Q: An aspartate on a strand of this alphaproteobacterial phosphohydrolase offers a negative charge to the very tip of a minibinder.

The target is: MTLEAKPVPIPAVGIVCFNDDGQVLLIRRGNPPRQGEWSMPGGKLEWGEKAVDAALRELAEETGVKAEILGLIDVVDGIFTSRTTGDVTRHYVLIDYVAHYLSGTVAAGDDASEARFVAFDTLETYGLWDETIRIIHAGHRLWRAARN

The starting binder is: ESLPEKILEMDDQDAEIVFDETLEELERQGFPEDAPRAQARFRELKAQGGSNAEIFAEIAQASRDEGPKFPFFRVAADFVAESMSNDNYGIFR

Computed backbone of the complex, before any changes:
């Protein structure tokens, strides 16, 4: 047995949550790394936890929001290599859901410094990763379809 | 517990990740010479057979010994502390 465990892909969730006005819920990172950057709510699955339950748990922890899951948007691979060694150092399997706001006063929690519903048409001003923007747009299409 | 001591407790994959994130933050904060210097030192020590945690700790100690003009120690301390206390460390969306 080595001194360290062989790395395995890490399952994580993301949540694209819309309110009745079609605004999308974002959080701002409160801690390193990338402190101060905006992102979508999310985090790792816990052992024995269903992905959908992880999504709702992370949403509540980070934003105070309770929501109804409407469906799966996509599964995204986050594979990162070390700039120093060239090794693959992270592999996330990101399971992204779309949800509709039900209740809760939005308040940043856990490792978020800010949580906010933002106008959908302002997304490009938040410096989001291109894949995050793609996922939010895909989620918006599903959200609109579910409302009809 | 000192920063080098905390780093020595990290497993080697985490030490490598947090080291790289320290380099990225140095560049973001406007220290363009500090990141490649630390990276080159890491590669040099790695070629000599050290573990990632041992190497990271040594570089952090050297940064502290060189004084406040070398921001590596300060930036690394923030990232090491966060990596040890945050279950979602490193997840970006």
């Amino acid at each position: 047995m080595t001194l360290e465990a062989k790395p395995v892909p890490i399952p994580a969730v993301g949540i694209v949550c819309f309110n009745d006005d079609g605004q999308v819920l974002l959080i701002r990172r409160g801690n390193p790394p990338r402190q101060g950057e905006w992102s979508m709510p999310g985090g790792k699955l816990e052992w024995g936890e269903k992905a959908v339950d992880a999504a709702l748990r992370e949403l509540a922890e980070e934003t105070g929001v309770k929501a109804e899951i409407l469906g799966l948007i996509d599964v995204v691979d986050g594979i990162f290599t070390s700039r120093t060694t060239g090794d693959v150092t992270r592999h996330y399997v990101l399971i992204d859901y779309v949800a509709h706001y039900l209740s809760g006063t939005v308040a940043a929690g856990d490792d978020a410094s800010e949580a906010r519903f933002v106008a959908f048409d302002t997304l490009e001003t938040y410096g989001l990763w291109d894949e995050t923007i793609r996922i939010i747009h895909a989620g918006h299409r599903l959200w609109r379809a579910a409302r009809n | 517990e000192s920063l080098p001591e905390k780093i020595l407790e990290m497993d080697d994959q985490d030490a490598e990740i947090v080291f790289d994130e320290t380099l990225e933050e140095l560049e973001r904060q406007g220290f363009p010479e500090d990141a490649p210097r630390a990276q080159a030192r890491f590669r040099e020590l790695k070629a000599q057979g050290g573990s990632n945690a041992e190497i990271f700790a040594e570089i952090a100690q050297a940064s502290r010994d060189e004084g406040p003009k070398f921001p590596f120690f300060r930036v690394a301390a923030d990232f090491v502390a966060e990596s040890m206390s945050n279950d979602n460390y490193g997840i970006f969306r």

How do they meet?

A: The binder's tail reaches that aspartate, Asp96, while its helices lie against the target's loops around Pro33 and Thr84. All structures here are modeled, so every effect on binding is a prediction, not a measurement. Each mutant is compared with the reference, the best design so far.

Q: In the tail, Phe92 rests against the target's Arg29, Pro33 and Arg34. What does F92P do?

A: It is predicted to improve binding and becomes the reference. Pro92 lies against the target's Tyr92, Leu94 and Trp129 instead. The binder's Arg93 gains contact with target Val13, Gly14 and Gly42, though its backbone hydrogen bond to Thr132 goes. Proline's rigid ring probably steers the tail into this hydrophobic patch.

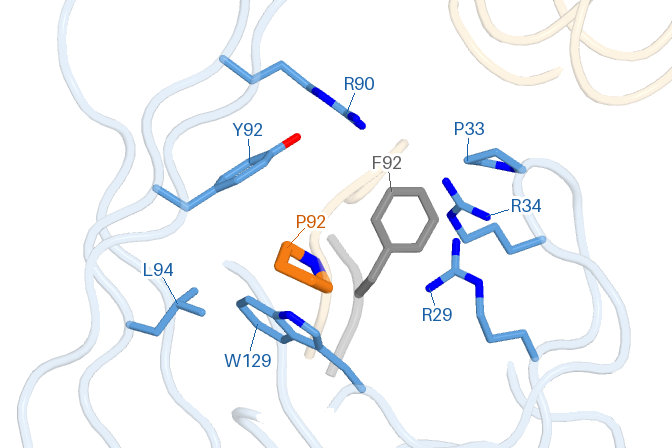
F92P, with the old side chain gray, the new one orange, and target residues including Pro33, Tyr92 and Trp129 blue. Dashes in these pictures mark polar contacts in a single prediction; the text follows the consensus of the predictions, so the two can differ.

Q: The binder's Arg93 forms the salt bridge to Asp96 and touches target Met40 and Leu94. What about R93F?

A: This mutant is a poorer predicted binder. The ring keeps much of the packing but cannot pair with Asp96, which suggests that the charge matters.

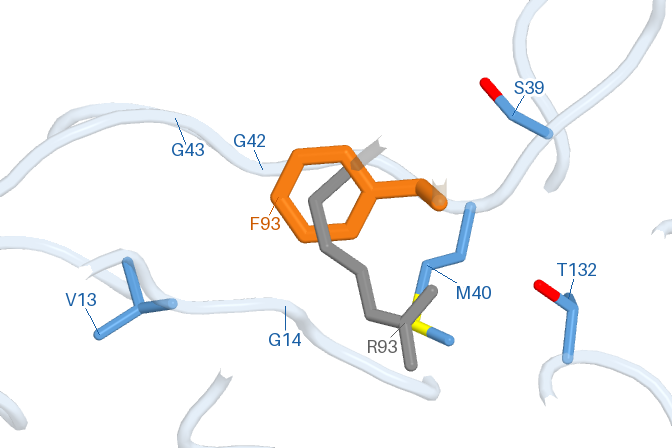
R93F among the target's Val13, Met40 and Thr132.

Q: Asn86, earlier in the tail, only grazes the target's Asp111. How does N86M fare?

A: It underperforms badly in silico. Met86 meets target Asn31 and Asp111, while the binder's Tyr89 leaves target Pro32. A long, greasy side chain may suit this polar spot poorly.

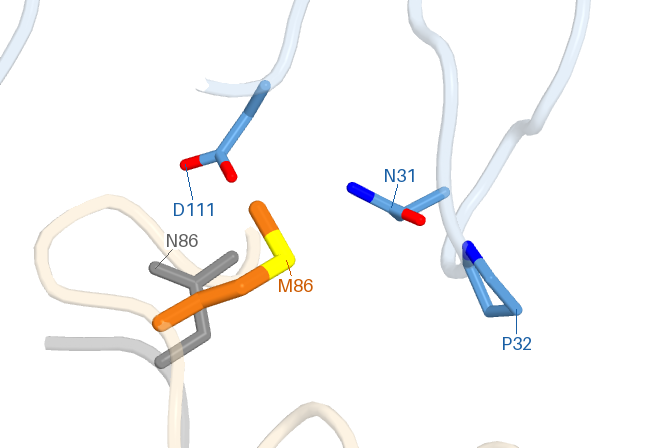
N86M near the target's Asn31, Pro32 and Asp111.

Q: And R74Q, on the binder's fifth helix, where arginine has no lasting contact with the target?

A: Predicted binding is about the same, so the swap is not kept. Glutamine stays clear of the target too.

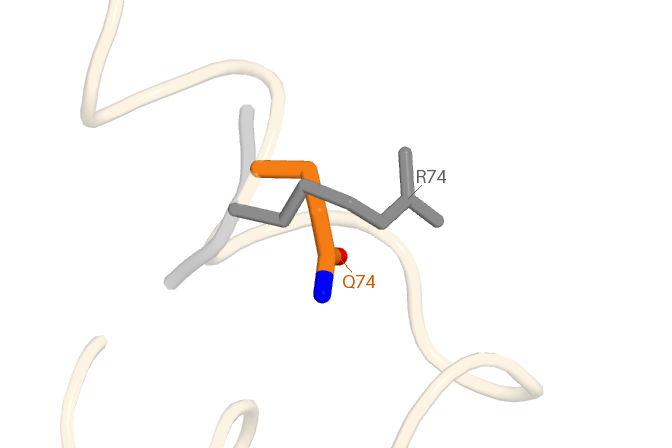
R74Q, with no target residue near enough to draw.

Q: Back at the binder's Asn86, on the fringe of target Asp111, what does N86H do?

A: It is predicted to impair binding. Histidine hydrogen-bonds to Asp111, but the binder's Glu16 loses its bond to target Ser82. Taken with methionine, this hints that larger side chains fit poorly here, even when they add contacts.

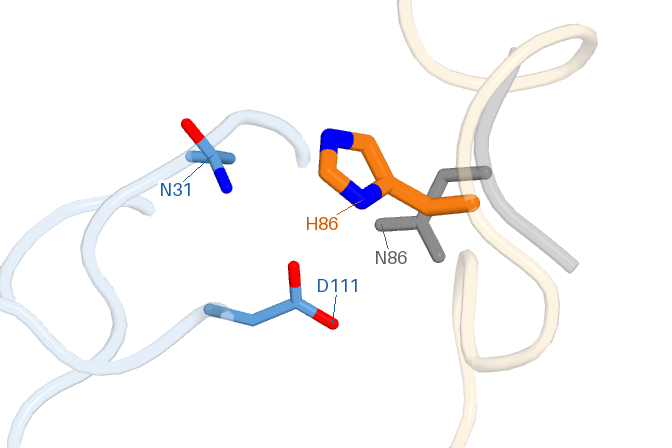
N86H beside the target's Asn31 and Asp111.

Q: The tail's Asn88 touches target Gly43 and hydrogen-bonds to the backbone of Lys44. What happens with N88D?

A: It performs much like the reference in silico and is set aside. Aspartate keeps the backbone bond, which may explain why it is tolerated near the target's similarly charged Glu58 and Asp111.

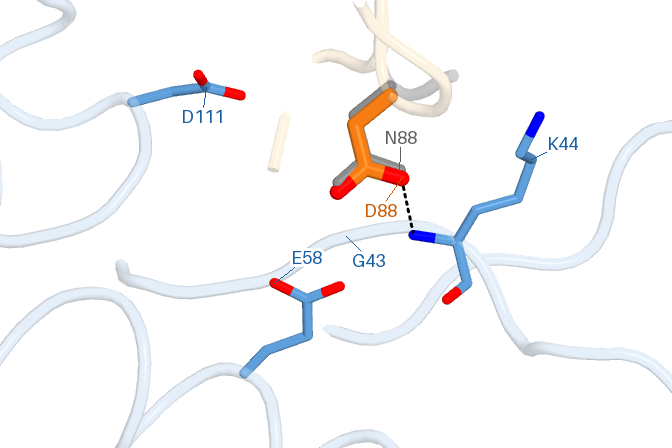
N88D with the target's Gly43, Lys44, Glu58 and Asp111.

Q: Glu27, on the binder's second helix, forms a salt bridge with target Arg83, and Phe42, on its third, leans on target Thr84. What of E27K/F42L?

A: That is a far poorer predicted binder. It cannot be placed reliably on the target, so its contacts are unknown. Lysine may repel Arg83, and leucine may cover Thr84 less well, but the effects cannot be separated.

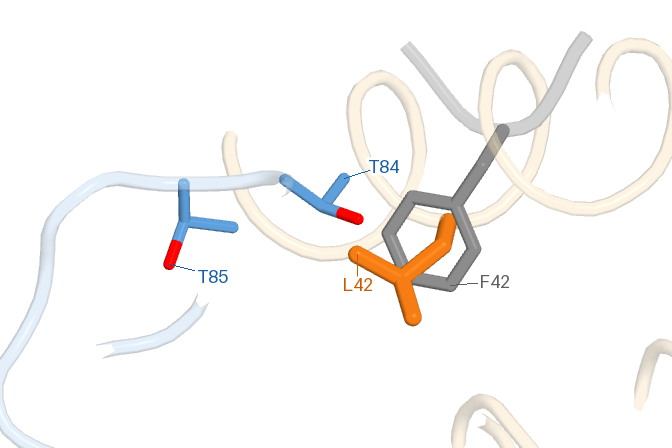
F42L near the target's Thr84 and Thr85.

Q: E16L/E21F changes the second helix. Glu16 hydrogen-bonds to target Ser82 and Thr85, close to the target's Asp87, while Glu21 touches target Pro33 and pairs with Arg90. What is the result?

A: The pair outperforms the reference in silico and is carried forward with F92P. Leu16 packs against target Ser82, Thr85 and Thr89, and Phe21 against Pro33. Relief of the repulsion from Asp87, or an aromatic ring against proline, may outweigh the lost polar bonds. Neither swap can be credited alone.

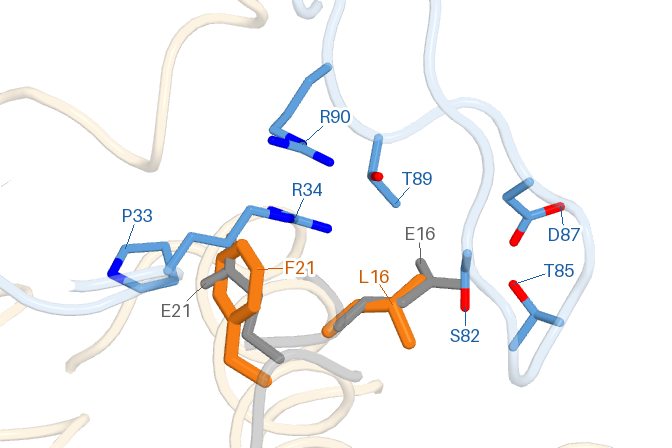
E16L/E21F with the target's Pro33, Ser82, Thr85, Asp87 and Arg90.

Q: In this reference, the binder's Phe19, on the second helix, just brushes target Thr84, and its Asn88 does the same to Lys44. How about F19Y/N88T?

A: Predicted binding hardly moves, and the reference stands. Tyr19 remains peripheral. Thr88 makes a backbone hydrogen bond to target Tyr92 while the binder's Ile91 leaves Lys44, possibly an even trade.

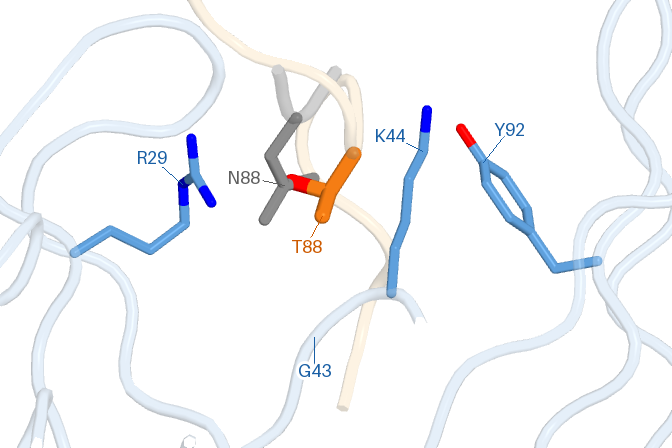
N88T among the target's Arg29, Gly43, Lys44 and Tyr92.

Q: The binder's Phe21 now sits against target Pro33. What does F21V do?

A: It underperforms in silico. Valine scarcely reaches Pro33, and a new salt bridge from binder Asp14 to target Arg90 apparently fails to compensate. The position seems to need the ring's reach.

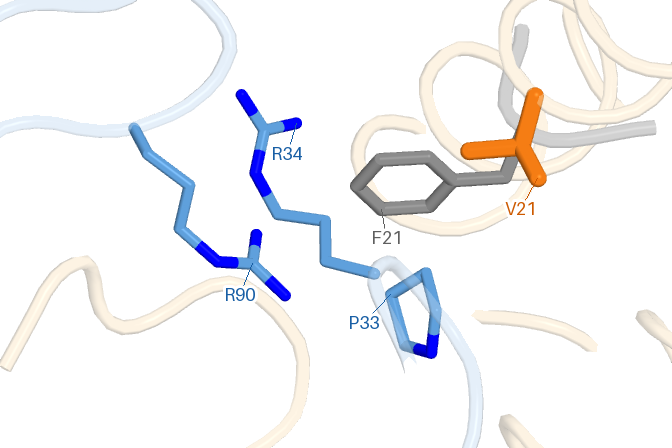
F21V beside the target's Pro33, Arg34 and Arg90.

Q: Leu23, on the same helix, lies along the target's Arg83. And L23E?

A: The swap is predicted to impair binding. Glutamate hydrogen-bonds to target Thr84 rather than pairing with Arg83, and the binder's Asp20 loses its bond to that arginine's backbone. Nonpolar packing against the arginine is probably worth more here.

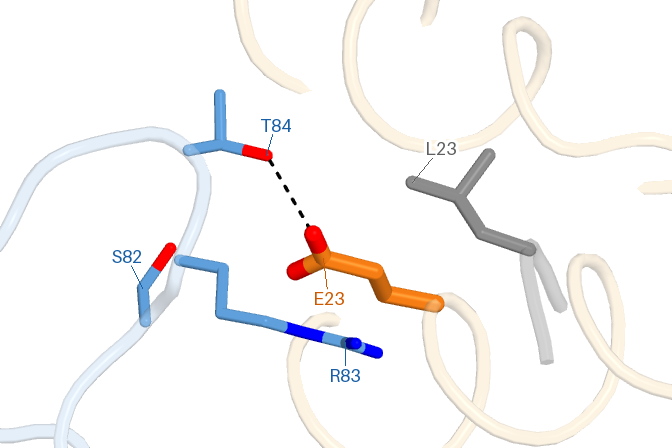
L23E with the target's Ser82, Arg83 and Thr84.

Q: On the fifth helix, Phe79 contacts the target's Pro32. How does F79E turn out?

A: It is a far better predicted binder and becomes the reference. Glu79 itself has little contact with Pro32, but the binder's Ser83 now packs there and hydrogen-bonds to its backbone, and Phe21 also reaches target Arg90. Removing the bulky ring may let the helix settle more favorably.

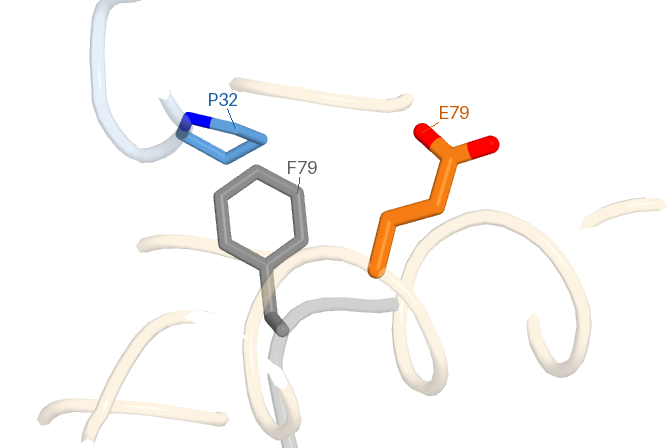
F79E near the target's Pro32, with the old binder laid onto the new pose.

Q: Asp11, in a binder loop, has no regular partner on the target. Does D11T matter?

A: The prediction is essentially unchanged, and the swap is dropped. Threonine finds no partner either, although contacts shift a little in the tail.

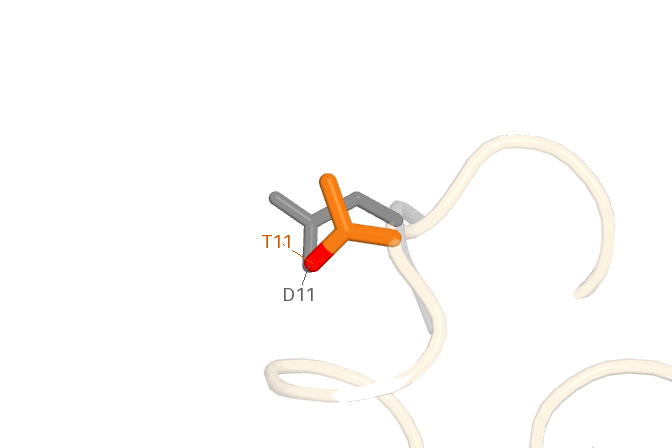
D11T, with no target residue within drawing distance.

Q: Asp20, on the second helix, hydrogen-bonds to target Ser82 and Thr84 and touches Arg83. What about D20Q?

A: It is predicted to impair binding severely, and no dependable bound arrangement emerges. The short carboxylate probably fits this loop in a way that longer, neutral glutamine cannot.

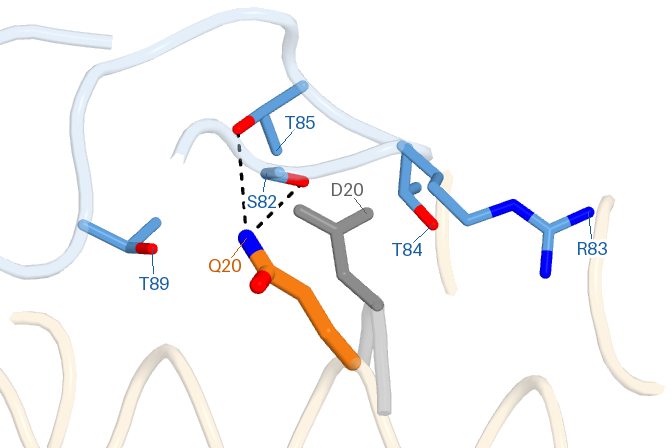
D20Q by the target's Ser82, Arg83 and Thr84.

Q: The binder's Glu27 still pairs with target Arg83, and Val80, on the fifth helix, skims target Pro32. What does E27Q/V80A give?

A: A much poorer predicted binder. Gln27 hardly meets Arg83, the binder's Asp20 and Leu23 stop packing against it, and Ala80 has no lasting target contact. Both mutants lacking Glu27 fare badly, which points to the salt bridge, but each carries another swap that could contribute.

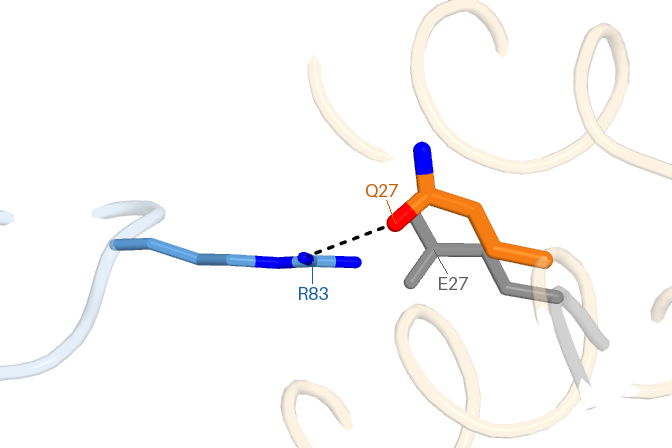
E27Q beside the target's Arg83.

Q: With the binder's Phe21 against target Pro33 and Arg90, how does F21W fare?

A: It underperforms by a wide margin in silico. Tryptophan keeps both partners and new contacts form elsewhere, but binder Ser83 stops packing against target Pro32, and binder Asn88 loses its hydrogen bonds to Lys44 and Glu58 of the target. The larger ring may shift the whole binder, making tryptophan too big where valine is too small.

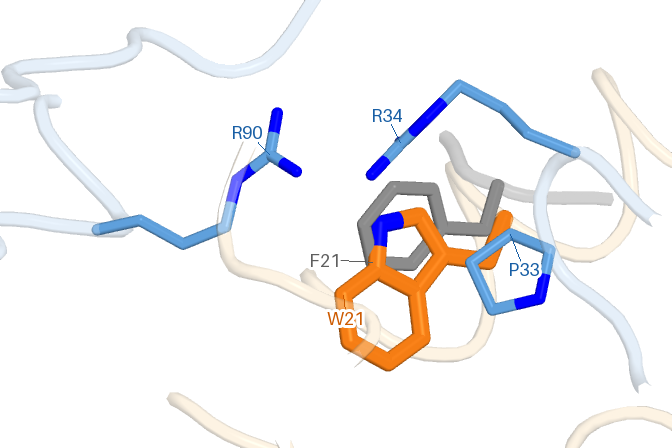
F21W with the target's Pro33, Arg34 and Arg90.

Q: Which design comes out best overall?

A: The one carrying E16L/E21F/F79E/F92P, a far better predicted binder than the start, with a confidently modeled interface.

Its sequence is: ESLPEKILEMDDQDALIVFDFTLEELERQGFPEDAPRAQARFRELKAQGGSNAEIFAEIAQASRDEGPKFPFFRVAADEVAESMSNDNYGIPR

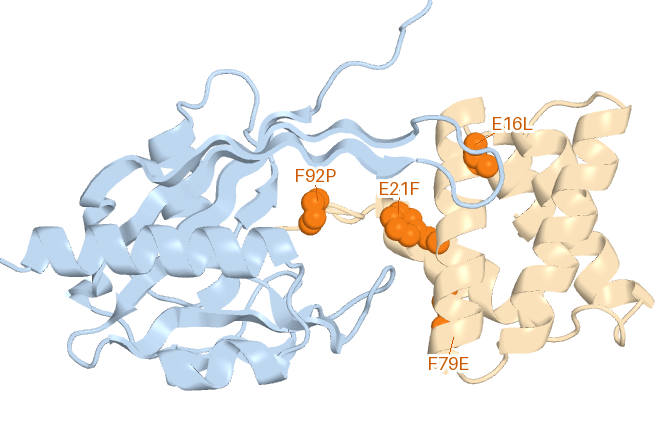
The whole final complex, with the target pale blue, the binder pale orange, and side chains that differ from the start as orange spheres.

Q: So what does this target want from a binder?

A: In the tail, the predictions favor Pro92 against the target's Tyr92, Leu94 and Trp129, followed by a positive Arg93 for target Asp96. On the second helix, they favor a short, acidic Asp20, a nonpolar Leu23 and probably an acidic Glu27 to hold the target's loop from Ser82 to Thr84. Leu16 and Phe21 are favored as a pair, with the ring against target Pro33. At binder position 79, glutamate is preferred to phenylalanine, perhaps because it lets Ser83 meet target Pro32.

Binder positions 11, 19, 74 and 88 appear to tolerate the swaps tried. The predictions argue against bulkier residues at 86, valine or tryptophan at 21, an acid at 23, and giving up the charged side chains at 20 and 93.